Engineer: The surface this nanobody covers, on a bacterial retroviral-type aspartyl protease, consists mainly of a strand, the loop leading into it and a neighboring helix.

The target sequence is: MGTFHVKFTIRNPANPERSLHLEGLVDSGAHFTQVPMTLLEQIGLIPFGTRRVQYADGTVISKPVASAEIQIGDEVTPTVILCGGPSDLILLGAFTLEGLNLGVDPVRKTLVPLIAPQA

The starting binder is: QVQLVESGGGVVQTGDSLMLSCTVSGHTSGIVFIGWFRQTPRKQREFVAAIFKKLNATIYGNSVKGRFTVSRDNAKNMVYLRMNSLKPEDTAVYFCAVLEDEKKLVYNEEDYKYWGQGTQVTVSS

The predicted pose of the binder on its target:
């Protein structure tokens, strides 16, 4: 089963009046949520550092990262966001979904509750 | 050159809904955002909403958040502004406009290069 899209809201906690309403690709294999920098700038998000990430072809790149709040339905989590280039897709990554206690059902192409192990 | 034509304005009552359309034509390859602004007499244009050209991403001004929705139909080269729960304060001429510089912010009207003619929306008490 392939990837699917999920609507979510991203906010800058320092400017909570500003938010983006996004549609992100799920089950893409991405660990980090990624949003083009052009969009993050609209809500005043500023990168605080970088993360090294590896793509399927083995290439490793350092990308800027920002901190944001993501909401899906009633669930909200702070998360790290990779700042993408102007042609990059919006990806909803595993790290963010786990913070929301959500998992992926790739057959039904939907998000499901996930009970995370604590030990 | 980009041409923009708004339509759908009119006179409605408080609490009504209305949908505006913006037809976008010409040389569209440089478009980054398509935005909606509104103008009342004796005030500067106010940012209403914008949509990212490449992906489904939208942002709203605070006065319309939760009531207005911007969307697009790429097959028809159309952008829409659905306005719900209209108030007399929403009375204005509504303009769509194009932002071609990815380094600029959507709410800064002075950075938009191409503008439509505007369509009047009047909300009666």
């Amino acid at each position: 089963m392939g990837t699917f899209h999920v609507k979510f809201t991203i906010r800058n906690p320092a400017n909570p009046e500003r938010s983006l309403h996004l549609e992100g690709l799920v089950d893409s294999g991405a660990h980090f949520t990624q949003v083009p920098m052009t969009l993050l700038e609209q809500i005043g998000l500023i990168p605080f550092g970088t993360r090294r990430v590896q793509y399927a072809d083995g290439t490793v790149i350092s990308k800027p990262v920002a901190s944001a709040e993501i909401q899906i339905g009633d669930e909200v989590t702070p998360t790290v966001i990779l700042c993408g280039g102007p042609s990059d897709l919006i990806l909803l990554g595993a790290f963010t979904l786990e913070g929301l206690n959500l998992g992926v059902d790739p057959v039904r192409k939907t998000l499901v509750p996930l009970i995370a192990p604590q030990a | 050159q980009v041409q923009l034509v708004e339509s759908g304005g009119g006179v409605v009552q408080t609490g009504d809904s209305l949908m505006l359309s913006c037809t976008v034509s010409g040389h569209t390859s440089g478009i980054v955002f398509i935005g909606w602004f509104r103008q009342t007499p004796r005030k500067q244009r106010e940012f209403v909403a914008a949509i990212f050209k490449k992906l489904n991403a939208t942002i709203y001004g605070n006065s319309v958040k939760g009531r207005f929705t911007v969307s697009r139909d790429n097959a028809k080269n159309m952008v829409y502004l659905r306005m719900n729960s209209l108030k007399p304060e929403d009375t204005a001429v509504y303009f769509c406009a194009v932002l071609e510089d990815e380094k600029k912010l959507v709410y800064n009207e002075e950075d938009y290069k191409y503008w439509g003619q505007g369509t009047q929306v009047t909300v009666s008490s």

How do they meet?

Analyst: Everything said here about binding, structures and outcomes alike, comes from computed predictions rather than measurements. Numbering runs sequentially along each chain, not by an antibody scheme. The binder's CDR2 pairs backbone to backbone with the target strand at His21 and Glu23. Its CDR1 and CDR3 meet the helix around target Gln42, and CDR3 also reaches target Arg18 in the loop.

Engineer: With that design as the baseline, what does A57R in CDR2 do?

Analyst: Predicted affinity decreases sharply. Binder Ala57 rests against Leu39 of the target helix, and with arginine the binder cannot be placed reliably. A long, charged side chain probably finds no room beside that leucine.

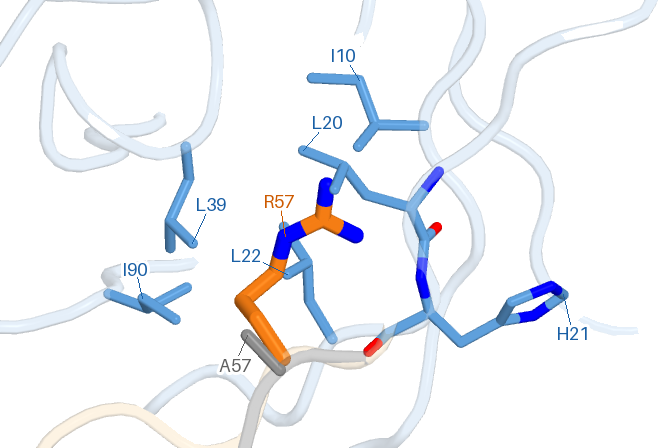
A57R is laid onto the baseline pose near target Leu20, Leu22 and Leu39, with the old side chain gray, the new one orange and target residues blue. Each close-up shows one of several predicted models, with close polar atoms joined by dashes; some don't hold up in repeat predictions, and the text doesn't count them.

Engineer: What about Y107E in CDR3?

Analyst: It is predicted to destabilize the complex greatly. Binder Tyr107 lies against target Arg18, while the glutamate design has no dependable binding arrangement. A negative charge might seem a natural partner for arginine, but the ring's broad surface apparently matters more.

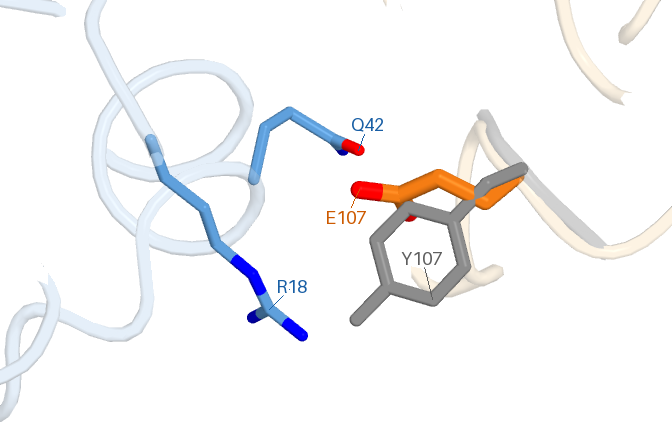
Y107E is overlaid on the baseline pose beside target Arg18 and Gln42.

Engineer: And N56D/L105P together?

Analyst: Predicted affinity decreases steeply. Binder Asn56 hydrogen-bonds to target Glu23, and binder Leu105 touches target Gln42; the new contacts are uncertain. Aspartate could repel the glutamate, or proline could distort CDR3, but the two effects cannot be separated.

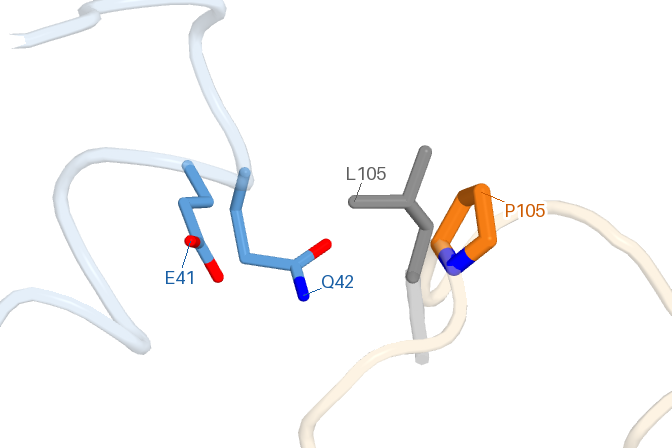
L105P is shown with target Glu41 and Gln42.

Engineer: How does F52H in CDR2 fare?

Analyst: Predicted affinity increases, and this design becomes the baseline. Binder Phe52 leans on target Leu39, which histidine only grazes. Binder Leu55 shifts from target Ile90 to Leu39, and binder Glu102 takes over from Phe33 against target Thr38. The smaller ring may let its neighbors settle more favorably.

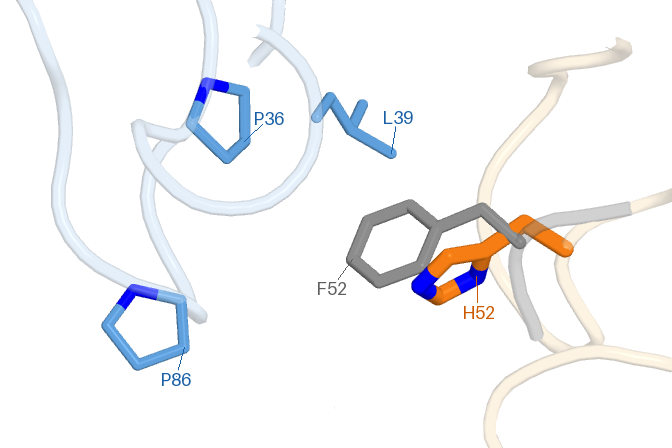
F52H appears with target Pro36, Leu39 and Pro86.

Engineer: With His52 in place, what comes of N56P?

Analyst: It is predicted to stabilize the complex and is carried forward. Proline keeps the backbone hydrogen bond and close contact with target Glu23, gives up asparagine's additional hydrogen bond, and reaches target Ile90. Its ring plausibly adds nonpolar contact while holding CDR2 in a shape suited to strand pairing.

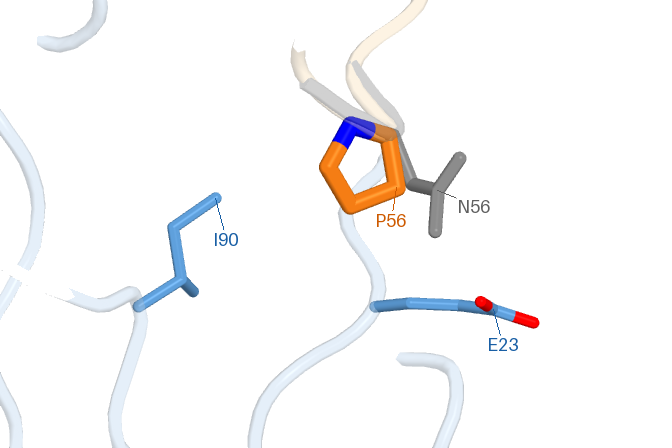
N56P is drawn alongside target Glu23 and Ile90.

Engineer: What does L55Y do next door?

Analyst: Predicted affinity decreases, so leucine stays. Tyrosine keeps leucine's contact with target Leu39, adds Pro36 and Ile90, and hydrogen-bonds to the backbone of target Pro86. Binder His52 also closes on Leu39. These contacts do not explain the loss, and they show that a busier interface need not be a better one.

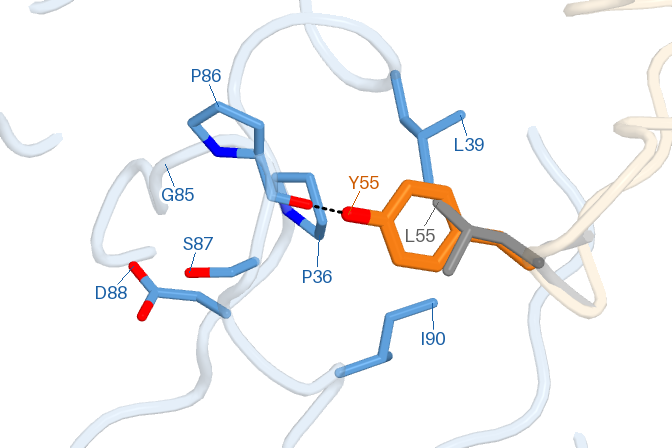
L55Y is shown among target Pro36, Leu39, Pro86 and Ile90.

Engineer: And the pair L55P/V106Q?

Analyst: That is predicted to destabilize the complex severely, leaving its geometry unresolved. In the baseline, binder Leu55 covers target Leu39, while binder Val106 nestles against target Gln42 and bonds to it through the main chain. A second consecutive proline might bend CDR2, or glutamine might fit poorly in valine's place.

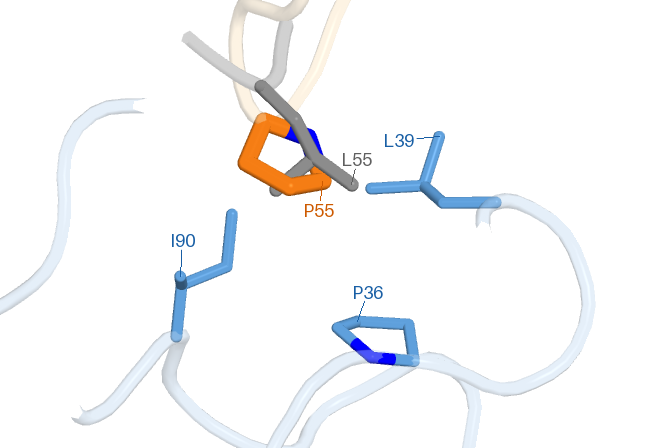
L55P is superimposed on the baseline pose near target Pro36, Leu39 and Ile90.

Engineer: What happens with A57V?

Analyst: There is a large decrease in predicted affinity. Alanine's contact with target Leu39 gives way to a complex that cannot be modelled with confidence. Valine is uncharged yet fares like arginine, which suggests that size is the problem.

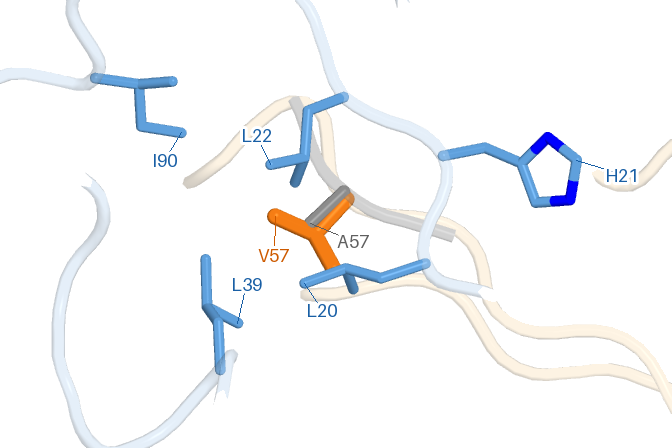
A57V is set on the baseline pose by target Leu20, Leu22 and Leu39.

Engineer: How about E102N/V106R, both in CDR3?

Analyst: Predicted affinity decreases markedly. Binder Glu102 and Val106 sit against Thr38 and Gln42 of the target helix, respectively, and the altered binder finds no reliable position. Arginine may crowd the helix, though the replacement at 102 could also be responsible.

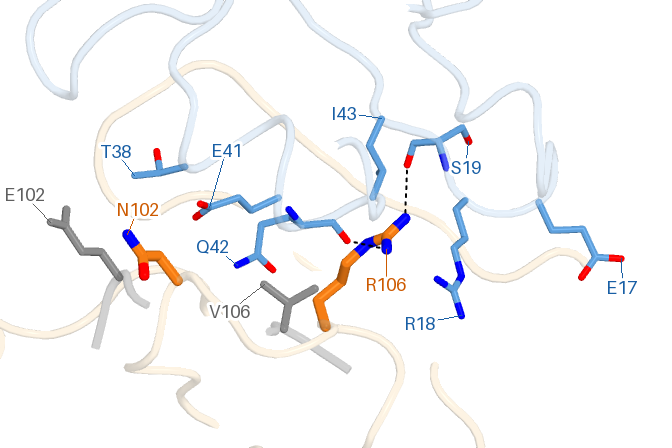
E102N/V106R is shown with target Arg18, Thr38, Glu41 and Gln42.

Engineer: What does Y107F change?

Analyst: Predicted affinity is about the same, and the baseline keeps tyrosine. In this baseline Tyr107 both lies against target Arg18 and hydrogen-bonds to it. Phenylalanine retains the contact without the bond, so the ring seems to do most of the work.

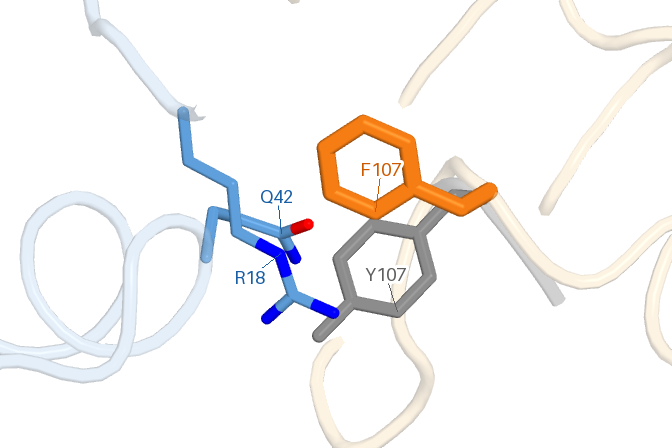
Y107F appears beside target Arg18 and Gln42.

Engineer: And L105Q/Y107Q?

Analyst: The pair is predicted to destabilize the complex. Binder Gln105 trades leucine's contact with target Gln42 for hydrogen bonds to Arg18 and the Glu41 backbone. Binder Gln107 loses target Arg18 and only brushes Gln42, while binder Lys65 gains bonds to target Ser19 and the Glu17 backbone. The new polar links apparently fail to repay the lost packing.

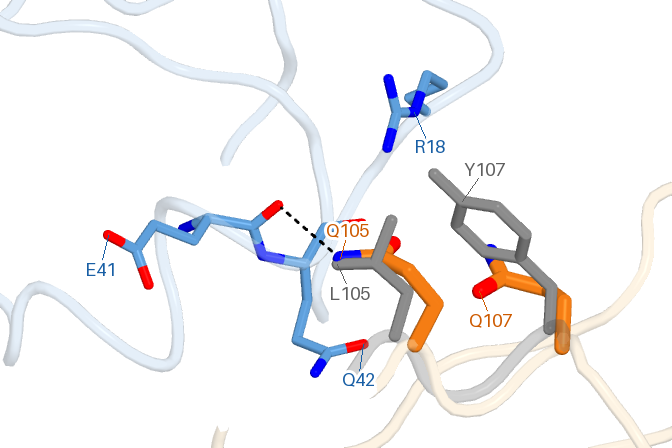
L105Q/Y107Q is drawn with target Arg18, Glu41 and Gln42.

Engineer: What is the outcome for A57I?

Analyst: Predicted affinity decreases greatly, and no trustworthy arrangement emerges. Isoleucine is chemically a good match for target Leu39, which alanine touches. But position 57 lies between the binder's strand-pairing residues, where extra bulk would probably push the backbones apart.

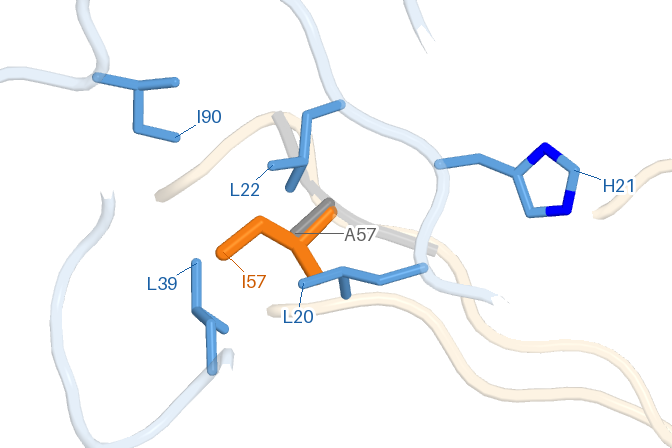
A57I is laid over the baseline pose near target Leu20, Leu22 and Leu39.

Engineer: What about K103H/D111N in CDR3?

Analyst: This design is predicted to stabilize the complex, and both replacements join F52H/N56P in the baseline. Neither original residue has a steady target contact. Binder His103 just skims target Thr38 and Glu41, and Asn111 still has no lasting partner there. Elsewhere, binder Asn62 gains a hydrogen bond to target Glu17, Lys65 to that residue's backbone, and Tyr107 to the backbone of target Gln42. The benefit may be indirect, through loop shape, and neither replacement can be credited alone.

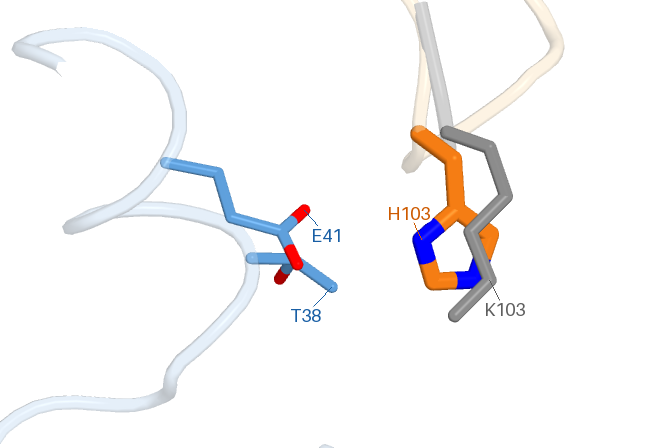
K103H is shown near target Thr38 and Glu41.

Engineer: How does Y107F behave on this baseline?

Analyst: Predicted affinity is essentially unchanged, so tyrosine remains. Phenylalanine still rests on target Arg18 but cannot bond to the Gln42 backbone, and the bond from binder Asn62 to target Glu17 also goes. Again the hydroxyl looks dispensable.

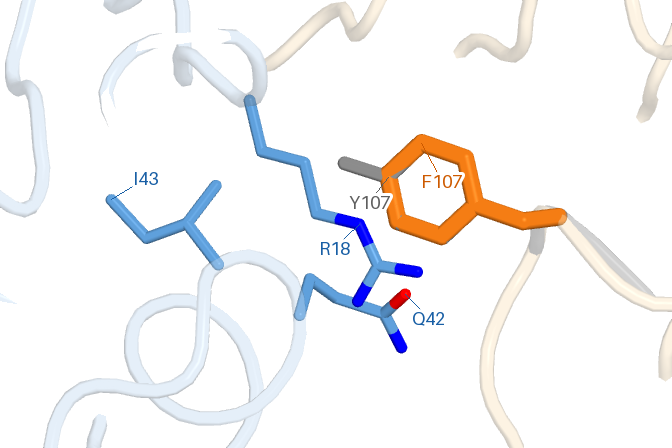
Y107F is drawn with target Arg18, Gln42 and Ile43.

Engineer: And V106R/Y107W?

Analyst: It is predicted to destabilize the complex substantially. The original pair holds target Gln42 and Arg18, whereas the new contacts cannot be assigned reliably. Both side chains grow, so crowding is plausible. Every design replacing Val106 fares badly, but each carries a second replacement that could share the blame.

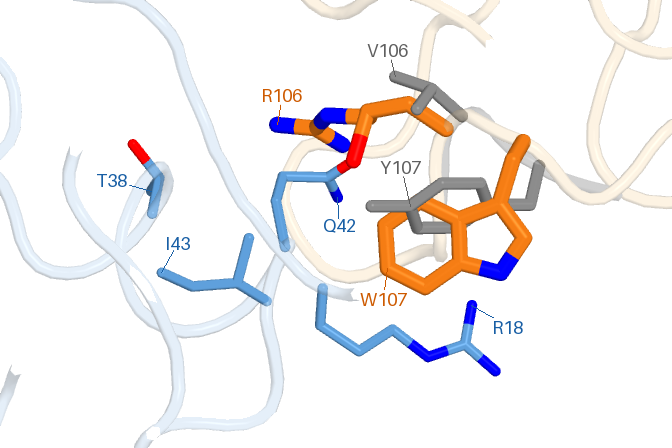
V106R/Y107W appears among target Arg18, Thr38, Gln42 and Ile43.

Engineer: What follows from L105K?

Analyst: Predicted affinity decreases. Leucine sits against target Gln42, while lysine makes only glancing contact with it and Glu41. The hydrogen bonds from binder Asn62, Lys65 and Tyr107 also disappear. Nonpolar contact seems more useful here than a positive charge, even with a glutamate nearby.

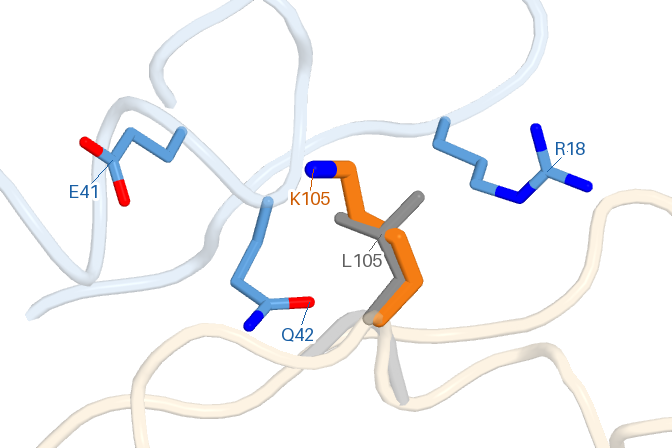
L105K is shown beside target Arg18, Glu41 and Gln42.

Engineer: How does I59V in CDR2 compare?

Analyst: The decrease in predicted affinity is large. Binder Ile59 bridges target Leu20 on the strand and Gln42 on the helix, while valine scarcely reaches Ser19 and Leu20. Binder Asn62 and Lys104 lose their hydrogen bonds, and Val106 switches its bond to the Gln42 backbone. Binder Phe33 and Leu105 gain contacts with target Leu39 and Ile43, apparently without compensating. Being one carbon shorter probably breaks the bridge.

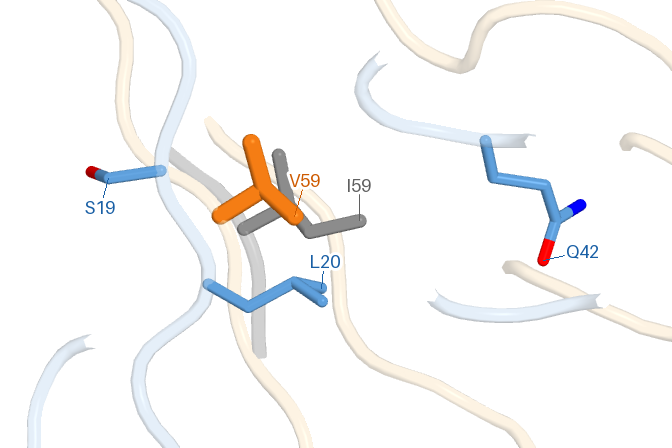
I59V is drawn with target Ser19, Leu20 and Gln42.

Engineer: What does F33D in CDR1 do?

Analyst: It is predicted to destabilize the complex strongly. Phenylalanine lies against target Gln42, and aspartate makes no persistent target contact. Binder Ile59 also loses Gln42, and Asn62 no longer rests against target Glu17. The ring likely helps seat the helix in a way a short, charged group cannot.

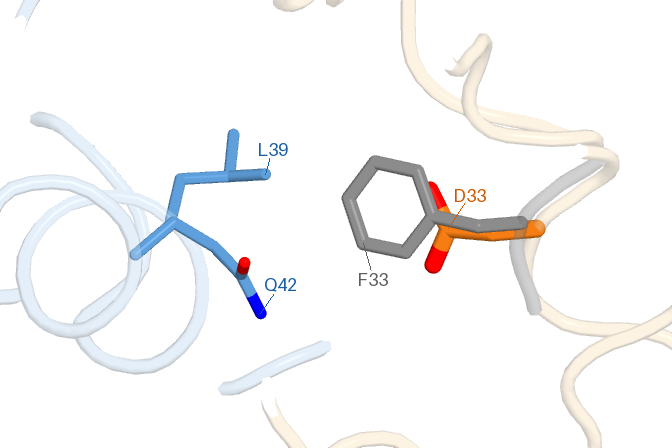
F33D appears near target Leu39 and Gln42.

Engineer: Which design is best overall?

Analyst: The one carrying F52H/N56P/K103H/D111N. Its predicted affinity is far higher than at the start, and its interface is modelled with confidence.

Its sequence is: QVQLVESGGGVVQTGDSLMLSCTVSGHTSGIVFIGWFRQTPRKQREFVAAIHKKLPATIYGNSVKGRFTVSRDNAKNMVYLRMNSLKPEDTAVYFCAVLEDEHKLVYNEENYKYWGQGTQVTVSS

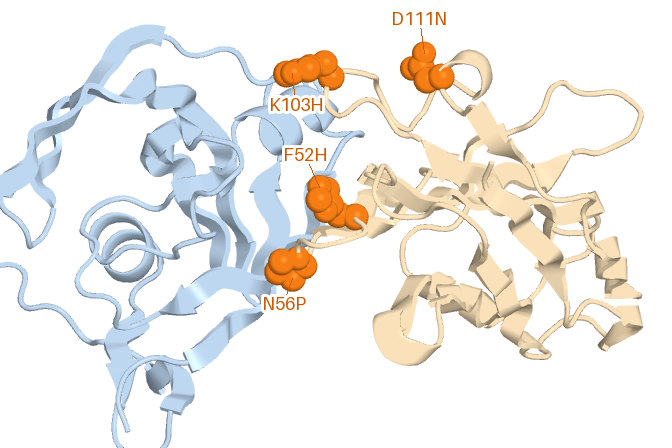
The whole final complex shows the target in pale blue and the binder in pale orange, with the F52H/N56P/K103H/D111N side chains as orange spheres.

Engineer: So what does this target want from a binder?

Analyst: The predictions favor a CDR2 whose backbone at 56 and 58 pairs with target Glu23 and His21. Around that pairing they prefer proline at 56, a small alanine at 57 and leucine at 55 against target Leu39, histidine over phenylalanine at 52, and isoleucine at 59 to span strand and helix.

They also favor surrounding target Gln42 with binder Phe33, Ile59, Leu105 and Val106, supported by backbone hydrogen bonds from 104 and 106. At the target loop, Arg18 suits either tyrosine or phenylalanine at binder position 107, while Glu17 takes hydrogen bonds from framework residues Asn62 and Lys65. Binder His103 and Asn111 are supported only as a pair.

The predictions argue against enlarging 57, shortening 59, putting tyrosine at 55, or exchanging the side chains at 33, 105 and 107 for charged ones. Less certainly, they disfavor replacing Val106. On this surface, close nonpolar fit appears to count for more than extra hydrogen bonds or a seemingly complementary charge.